Side-chain replacements in a minibinder for a SUKH-3 domain protein

The target was a SUKH-3 domain containing protein from Actinomycetes, possibly a single domain of the full protein. Its binding site spanned strands and loops, with aromatic side chains set among charged ones, many of them acidic.

Target sequence: MSGYDDASRQQKLLDAFPGASRVDVGSASVDHVSRLYELAGYEVGAELRGFLEEYRECSILWMYREMEDGVRIDAERALSFYPGNIRVFSQRVGRPLIPIGSAFETEEVVLIASDGDVFLAGDPGIQYVGNGFKQSMQAMISGNWDKTFF

Starting binder sequence: MSPERRERVERAREEARPVVRRIVDEAGADGSADEVVRRLAAELVAIIRSGDRDRAAGFAQAMVDEYRARAGNESYRKMLLVGLIYADRFSD

Modelled complex:
């Protein structure tokens, strides 16, 4: 069941992100990951569930300025970021944000809002990447996004 | 990047090189590449929080310079990656 589904997900992600040098997928089920978010106090509505159906456990890496780096979607890692920091980021953006993974060797948290807006956040501050996870990943891979910290 | 900003960033890079070198020498003397990266990242975050984007860009670029000056010593690969990431973030 999971083995061939994982290979299909990997191919779909490779097709969606032609600039990526590597895509890895994990084997966790959507139900398992959804439970992790619920136990952490997040409501798993249709938007988050739809996101998890496609992206629940994957790495999307590309050649970033001559090095291979990128984004890792992983609920356990995302939910290990200090919740107090997530609340501060949400307050600064003005709406609830859900941690979905980490980005780059800078280990920034990847955050998503209910309307699909994607942010990167860490010690230097918060950056808005784009609306929709796919479009935000494509923007990051191409380098065509607003890198202003707020 | 405007020509004027490019000049300011280059000046900041030149001024940062000895600071980066000193941190790497001091923290790296006990063989801890992780400590080197932590100290460099802390310094860079302080510059970012001061609002001086040109200094931040220059400092990040100096981190890359230092990695390359050490013949690409693999123990400092994270210093290179952090430097490259932030050099890109503050270059536009």
């Amino acid at each position: 069941m999971s083995g061939y589904d994982d290979a299909s997900r990997q191919q779909k992600l490779l097709d969606a992100f032609p600039g990526a040098s590597r895509v890895d997928v994990g084997s966790a089920s959507v139900d398992h990951v959804s439970r992790l978010y619920e136990l952490a106090g997040y409501e798993v509505g249709a938007e988050l569930r739809g996101f998890l159906e496609e992206y629940r456990e994957c790495s999307i890496l590309w050649m970033y300025r001559e090095m291979e780096d990128g984004v890792r979607i992983d609920a356990e890692r995302a939910l290990s970021f200090y919740p107090g920091n997530i609340r501060v980021f949400s307050q600064r953006v003005g709406r609830p944000l859900i941690p979905i993974g980490s980005a780059f060797e800078t280990e920034e948290v990847v955050l998503i809002a209910s309307d699909g807006d994607v942010f990167l956040a860490g010690d230097p501050g918060i950056q808005y990447v784009g609306n929709g996870f796919k479009q935000s990943m494509q923007a990051m891979i191409s380098g065509n996004w607003d890198k202003t910290f707020f | 990047m405007s020509p004027e900003r490019r000049e300011r960033v280059e000046r900041a890079r030149e001024e940062a090189r000895p600071v980066v070198r000193r941190i790497v020498d001091e923290a790296g003397a006990d063989g801890s590449a992780d400590e080197v990266v932590r100290r460099l990242a802390a310094e860079l975050v302080a510059i970012i929080r001061s609002g001086d984007r040109d200094r931040a860009a220059g400092f990040a670029q100096a981190m890359v310079d230092e990695y390359r000056a050490r013949a690409g010593n693999e123990s400092y690969r994270k210093m290179l990656l952090v430097g490259l990431i932030y050099a890109d973030r503050f270059s536009d």

The binder, a helical protein of 92 residues, met this site mainly through helix 4. Each mutant was made from, and compared with, the best design so far, called the incumbent. All structures and effects on binding were computational calls drawn from a predicted interface, and none was measured.

1. The first mutant was I48V+D88Q. Binder Ile48, in helix 2, had rested on target Pro124, while Asp88, in helix 4, had a hydrogen bond to target Tyr64 and a salt bridge to target Arg65. The pair impaired predicted binding and was dropped. No reliable bound structure emerged. Losing the negative charge, shortening a hydrophobic side chain, or both could have been responsible.

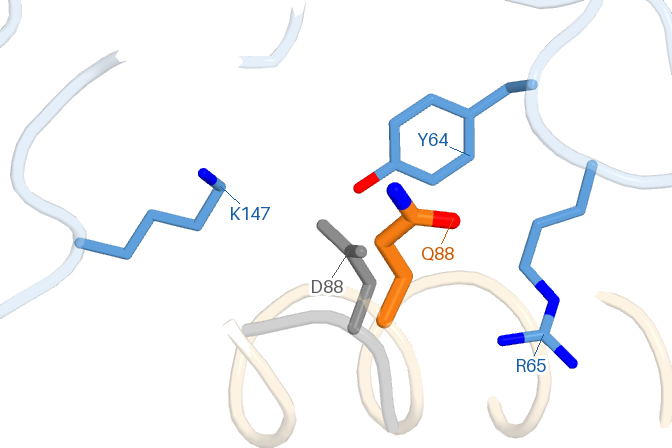
D88Q beside target Tyr64, Arg65 and Lys147, with the old side chain in gray, the new one in orange and target residues in blue. Only one of the repeated predictions is pictured each time, with dashes for its possible hydrogen bonds; the description keeps to bonds found in a majority of the models.

2. R53M replaced an arginine in binder helix 3 that only grazed target Phe149. Predicted binding after the replacement was weaker, so the incumbent stayed. The mutant could not be placed on the target with confidence, and so faint an original contact did not explain the loss.

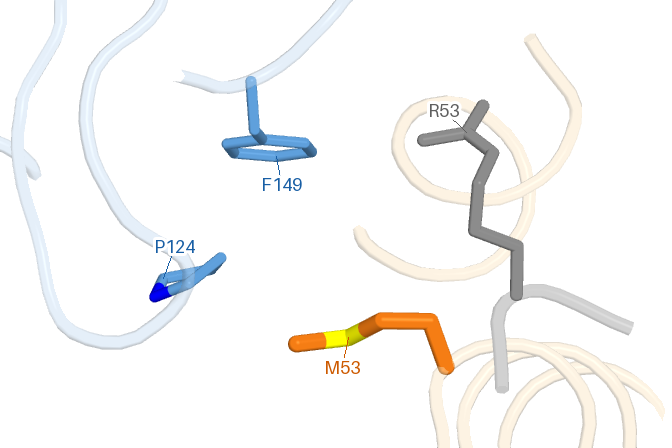
R53M with target Pro124 and Phe149.

3. R49L+R68H removed two binder arginines: Arg49 in helix 2, hydrogen-bonded to the backbone of target Asp123, and Arg68 in helix 3, salt-bridged to target Glu66. When these went into the binder, computed affinity roughly held, and neither was kept. Both new residues merely brushed the old partners, and binder Asp88 lost its hold on target Arg65. The two arginines were apparently dispensable in this design.

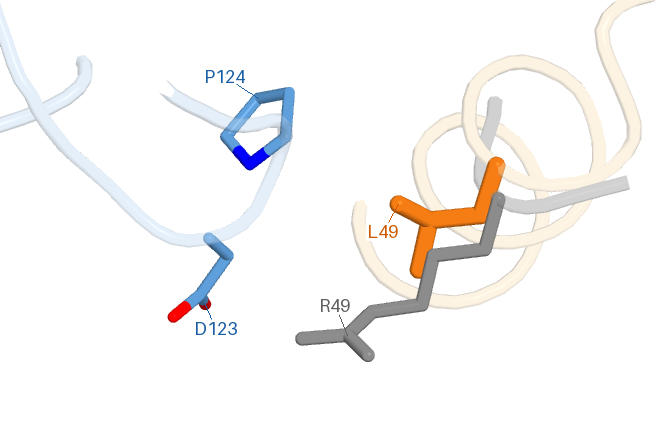
R49L with target Asp123 and Pro124.

4. R77E+I85M altered binder helix 4, where Arg77 had lain against target Met67 and Ile85 had sat among target Tyr64, Phe104, Glu105 and Thr106. In the presence of both replacements, modelled binding appeared greatly diminished, and they were discarded. The bound arrangement was uncertain. A glutamate may have been repelled by this acidic surface, but its effect could not be separated from that of the methionine.

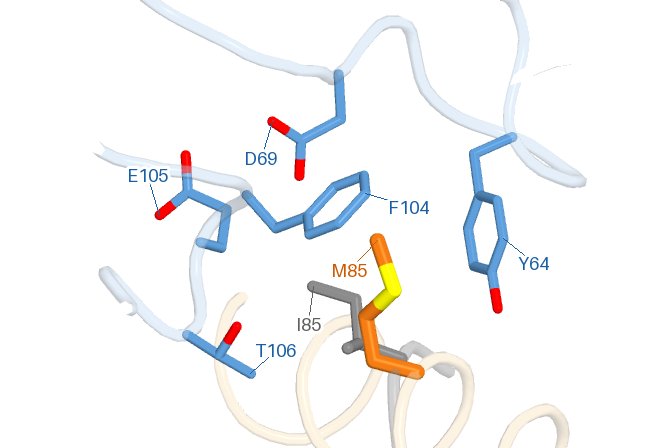
I85M with target Tyr64, Asp69, Phe104, Glu105 and Thr106.

5. F90P replaced a residue near the end of binder helix 4 whose ring had leaned on target Phe149. With proline in place, the binder was predicted to bind far worse, and Phe90 was retained. There was no trustworthy complex to inspect. Proline has neither an aromatic ring nor a backbone amide hydrogen, so it probably both removed the contact and disturbed the helix.

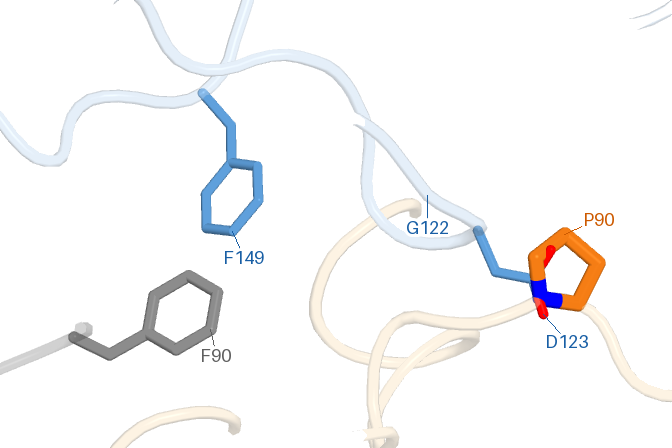
F90P laid onto the earlier design's pose, with target Gly122, Asp123 and Phe149.

6. L80M changed a leucine in binder helix 4 that scarcely reached target Met67. Once it carried methionine, the binder was expected to bind about as before, and the incumbent stood. Met80 settled against target Met67, while binder Asp88 lost its packing against target Arg65. The small gain and loss may have cancelled.

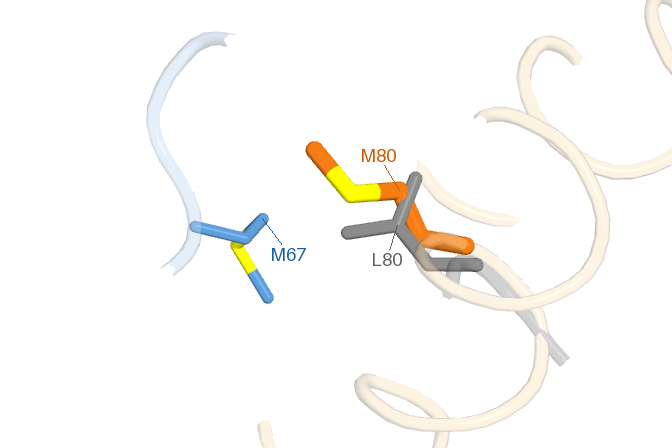
L80M with target Met67.

7. I85F put a ring in place of binder Ile85, the neighbour of target Tyr64, Phe104, Glu105 and Thr106. It severely impaired predicted binding and was not kept. No dependable binding geometry was found. A broad, rigid ring may have fitted this space poorly, despite the aromatic residues around it.

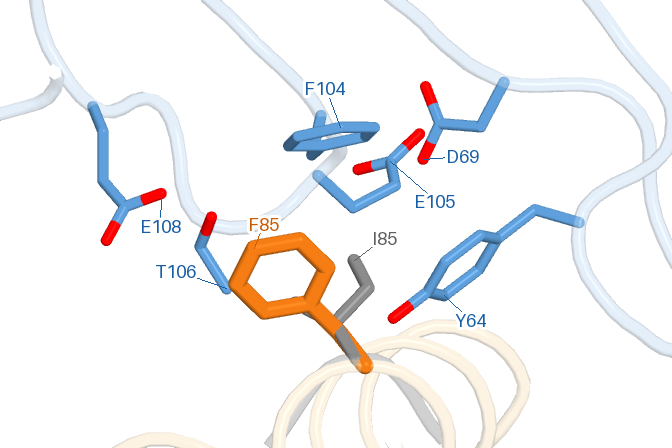
I85F with target Tyr64, Asp69, Phe104, Glu105, Thr106 and Glu108.

8. L80W+L84Q replaced two leucines a turn apart in binder helix 4. Leu80 had hardly touched target Met67, and Leu84 had lain along target Arg65. Computed binding was stronger, and this mutant became the incumbent. Trp80 spread across target Arg65, Glu66 and Met67, while Gln84 kept the Arg65 contact. Elsewhere, binder Arg49 gained a salt bridge to target Asp123, and those to target Glu66 and Lys147 were lost. The wide indole surface was a plausible source of the gain, although neither replacement was tested alone.

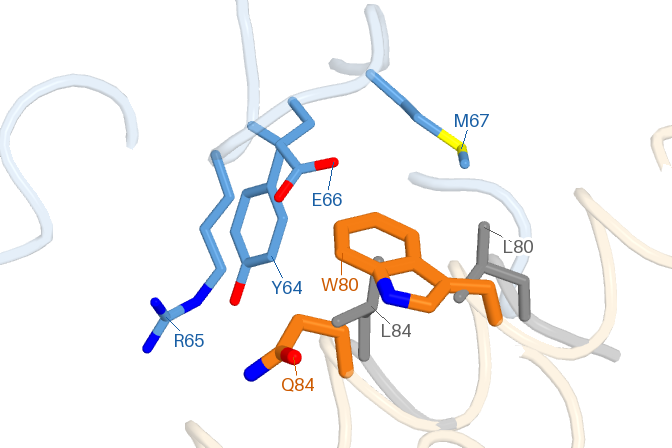
L80W+L84Q with target Tyr64, Arg65, Glu66 and Met67.

9. R89E reversed a charge in binder helix 4. Arg89 had formed a salt bridge with target Glu108, hydrogen-bonded to target Gln127 and pressed against target Trp145 and Lys147. When glutamate went in, predicted affinity fell sharply, so Arg89 stayed. The mutant had no well-defined position on the target. A shorter, negative side chain probably gave up those polar links and repelled Glu108.

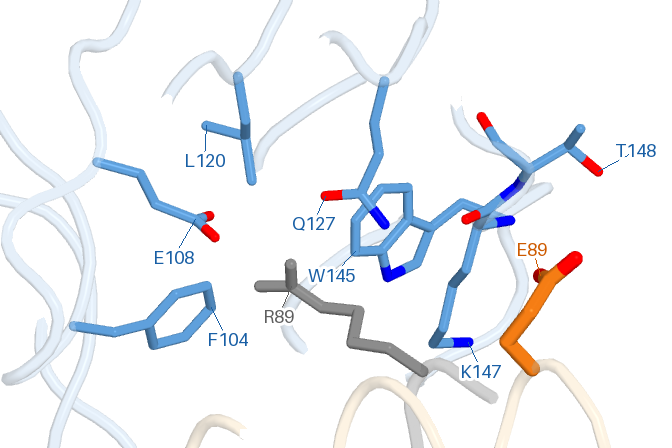
R89E with target residues including Glu108, Gln127, Trp145 and Lys147.

10. I85R introduced a charge at binder Ile85, which in the incumbent contacted target Tyr64, Phe104 and Thr106. In its presence, modelled binding appeared enhanced, and it was carried forward with L80W+L84Q. Arg85 kept those contacts, adding a salt bridge to target Asp69 and a backbone hydrogen bond with Tyr64. Binder Trp80 and Gln84 also engaged Tyr64, and binder Lys78 paired with target Glu107. Arginine's flexible stem probably preserved the packing while its tip reached an acidic partner, a charge pairing that neither methionine nor phenylalanine could offer. Those two had, however, been tried in an earlier design.

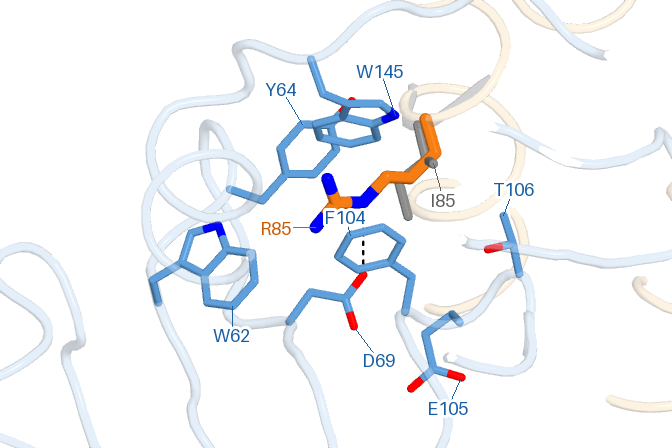
I85R with target residues including Tyr64, Asp69, Phe104 and Thr106.

11. D88A removed the carboxylate of binder Asp88, which had hydrogen-bonded to target Tyr64 and paired with target Arg65. With alanine in place, the binder was expected to bind far worse, and the mutant was set aside. Its complex could not be modelled reliably. Since a methyl group can make neither interaction, this single replacement suggested that the carboxylate was an anchor, consistent with the first mutant.

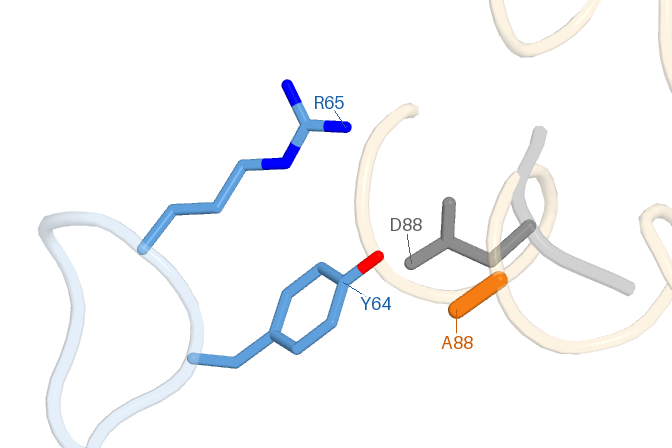
D88A with target Tyr64 and Arg65.

12. A71G changed a binder loop residue that had no persistent contact with the target. Once glycine was installed, the binder was predicted to bind much as before, and the incumbent was unchanged. Gly71 likewise made no lasting contact, which probably explained the indifference.

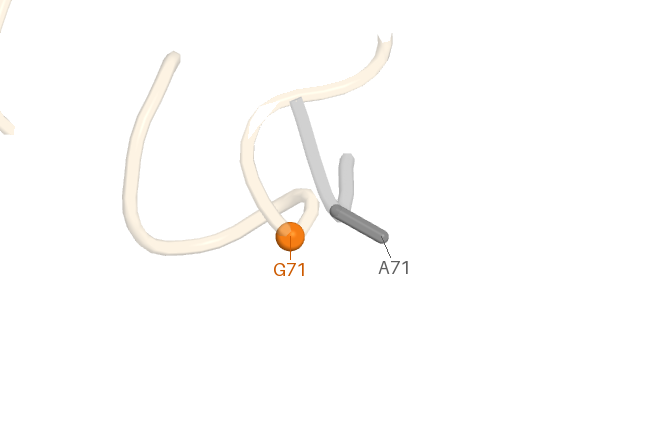
A71G, with no target residue near enough to be drawn.

13. W80V put valine at binder Trp80, which by then covered target Tyr64, Arg65 and Met67. It greatly impaired computed binding, so the tryptophan stayed. Val80 reached only Met67, and binder Tyr67 and Arg77 both came away from that residue. A short, branched side chain seemed unable to span the patch or support its neighbours, and valine's low helix propensity may have added to the cost.

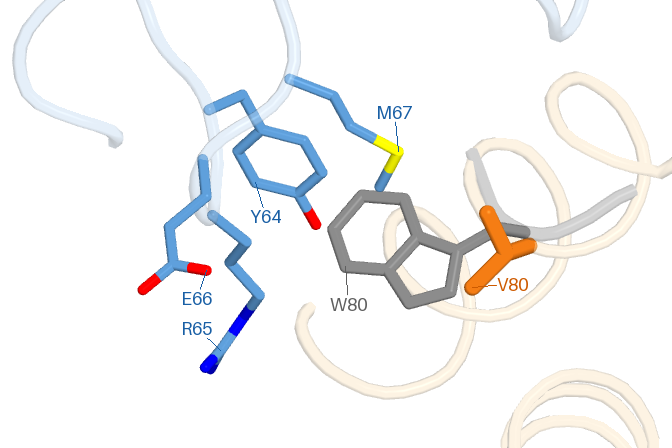
W80V with target Tyr64, Arg65, Glu66 and Met67.

14. Y67F+R77Q changed two binder residues that lay against target Met67, Tyr67 in helix 3 and Arg77 in helix 4. Arg77 had also hydrogen-bonded to the backbone of target Glu68 and formed a salt bridge with target Glu105. Predicted binding afterwards was much weaker, and the pair was rejected. Phe67 made no stable contact, Gln77 kept only Met67, and binder Trp80 lost target Tyr64. The missing arginine interactions offered a likely reason, but the tyrosine hydroxyl could also have mattered.

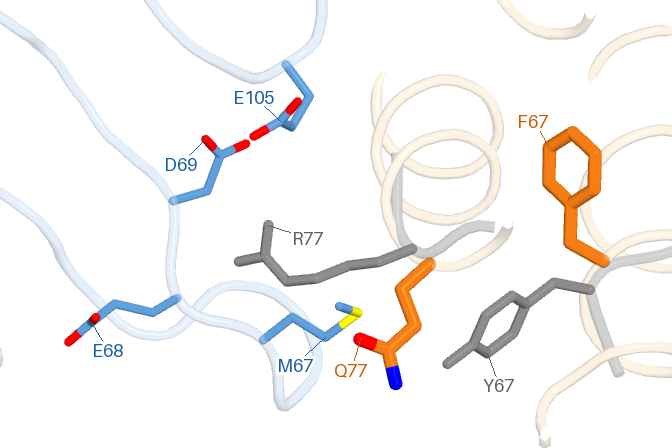
Y67F+R77Q with target Met67, Glu68, Asp69 and Glu105.

15. I48W enlarged the residue in binder helix 2 that rested on target Pro124. When tryptophan went in, predicted affinity rose, and the mutant became the incumbent. Trp48 still lay on Pro124, hydrogen-bonded to its backbone and extended to target Phe149. Binder Phe90 also gained contact with Pro124. The indole probably suited this spot by combining a broad nonpolar face with a hydrogen-bond donor.

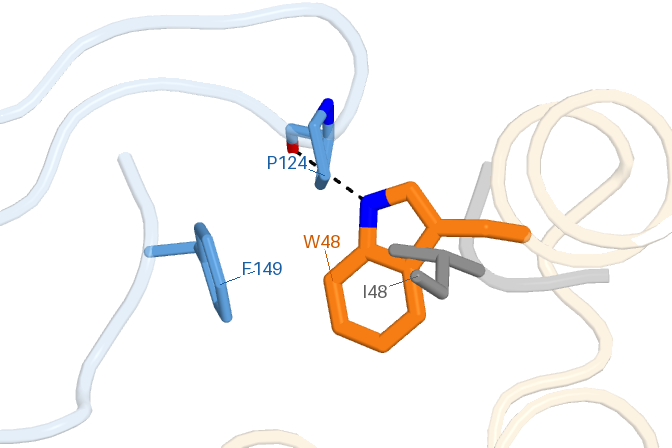
I48W with target Pro124 and Phe149.

The best design overall was I48W+L80W+L84Q+I85R. It had a confidently modelled interface and was predicted to bind far better than the starting design.

Final binder sequence: MSPERRERVERAREEARPVVRRIVDEAGADGSADEVVRRLAAELVAIWRSGDRDRAAGFAQAMVDEYRARAGNESYRKMWLVGQRYADRFSD

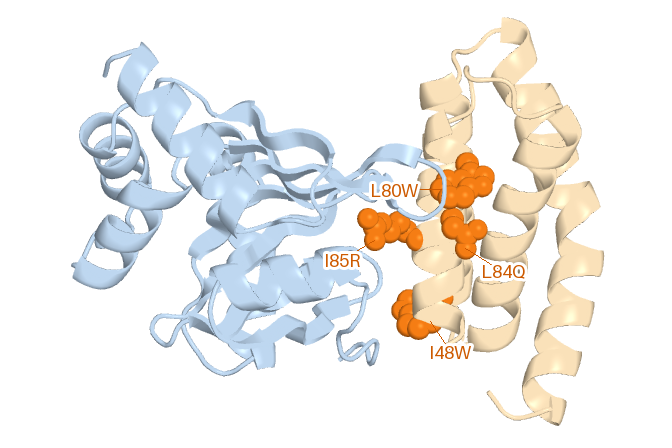
The whole final complex, with the target in pale blue, the binder in pale orange and the side chains that differ from the start as orange spheres.

For this target, the predictions favored a helix 4 with charges matched to local partners: binder Arg85 to target Asp69, binder Asp88 to target Arg65 and Tyr64, and binder Arg89 to target Glu108 and Gln127. They also favored large aromatics on either side, with binder Trp80 over target Tyr64, Arg65 and Met67, and binder Trp48 and Phe90 against target Pro124 and Phe149. Binder Tyr67 and Arg77 were worth keeping as a pair, whereas the separate value of Gln84 remained unknown.

The predictions argued against an acid at binder position 89, loss of the carboxylate at 88, valine at 80, phenylalanine at 85, proline at 90 and, for unclear reasons, methionine at 53. Added bulk fared best where it kept the existing packing and reached a further partner.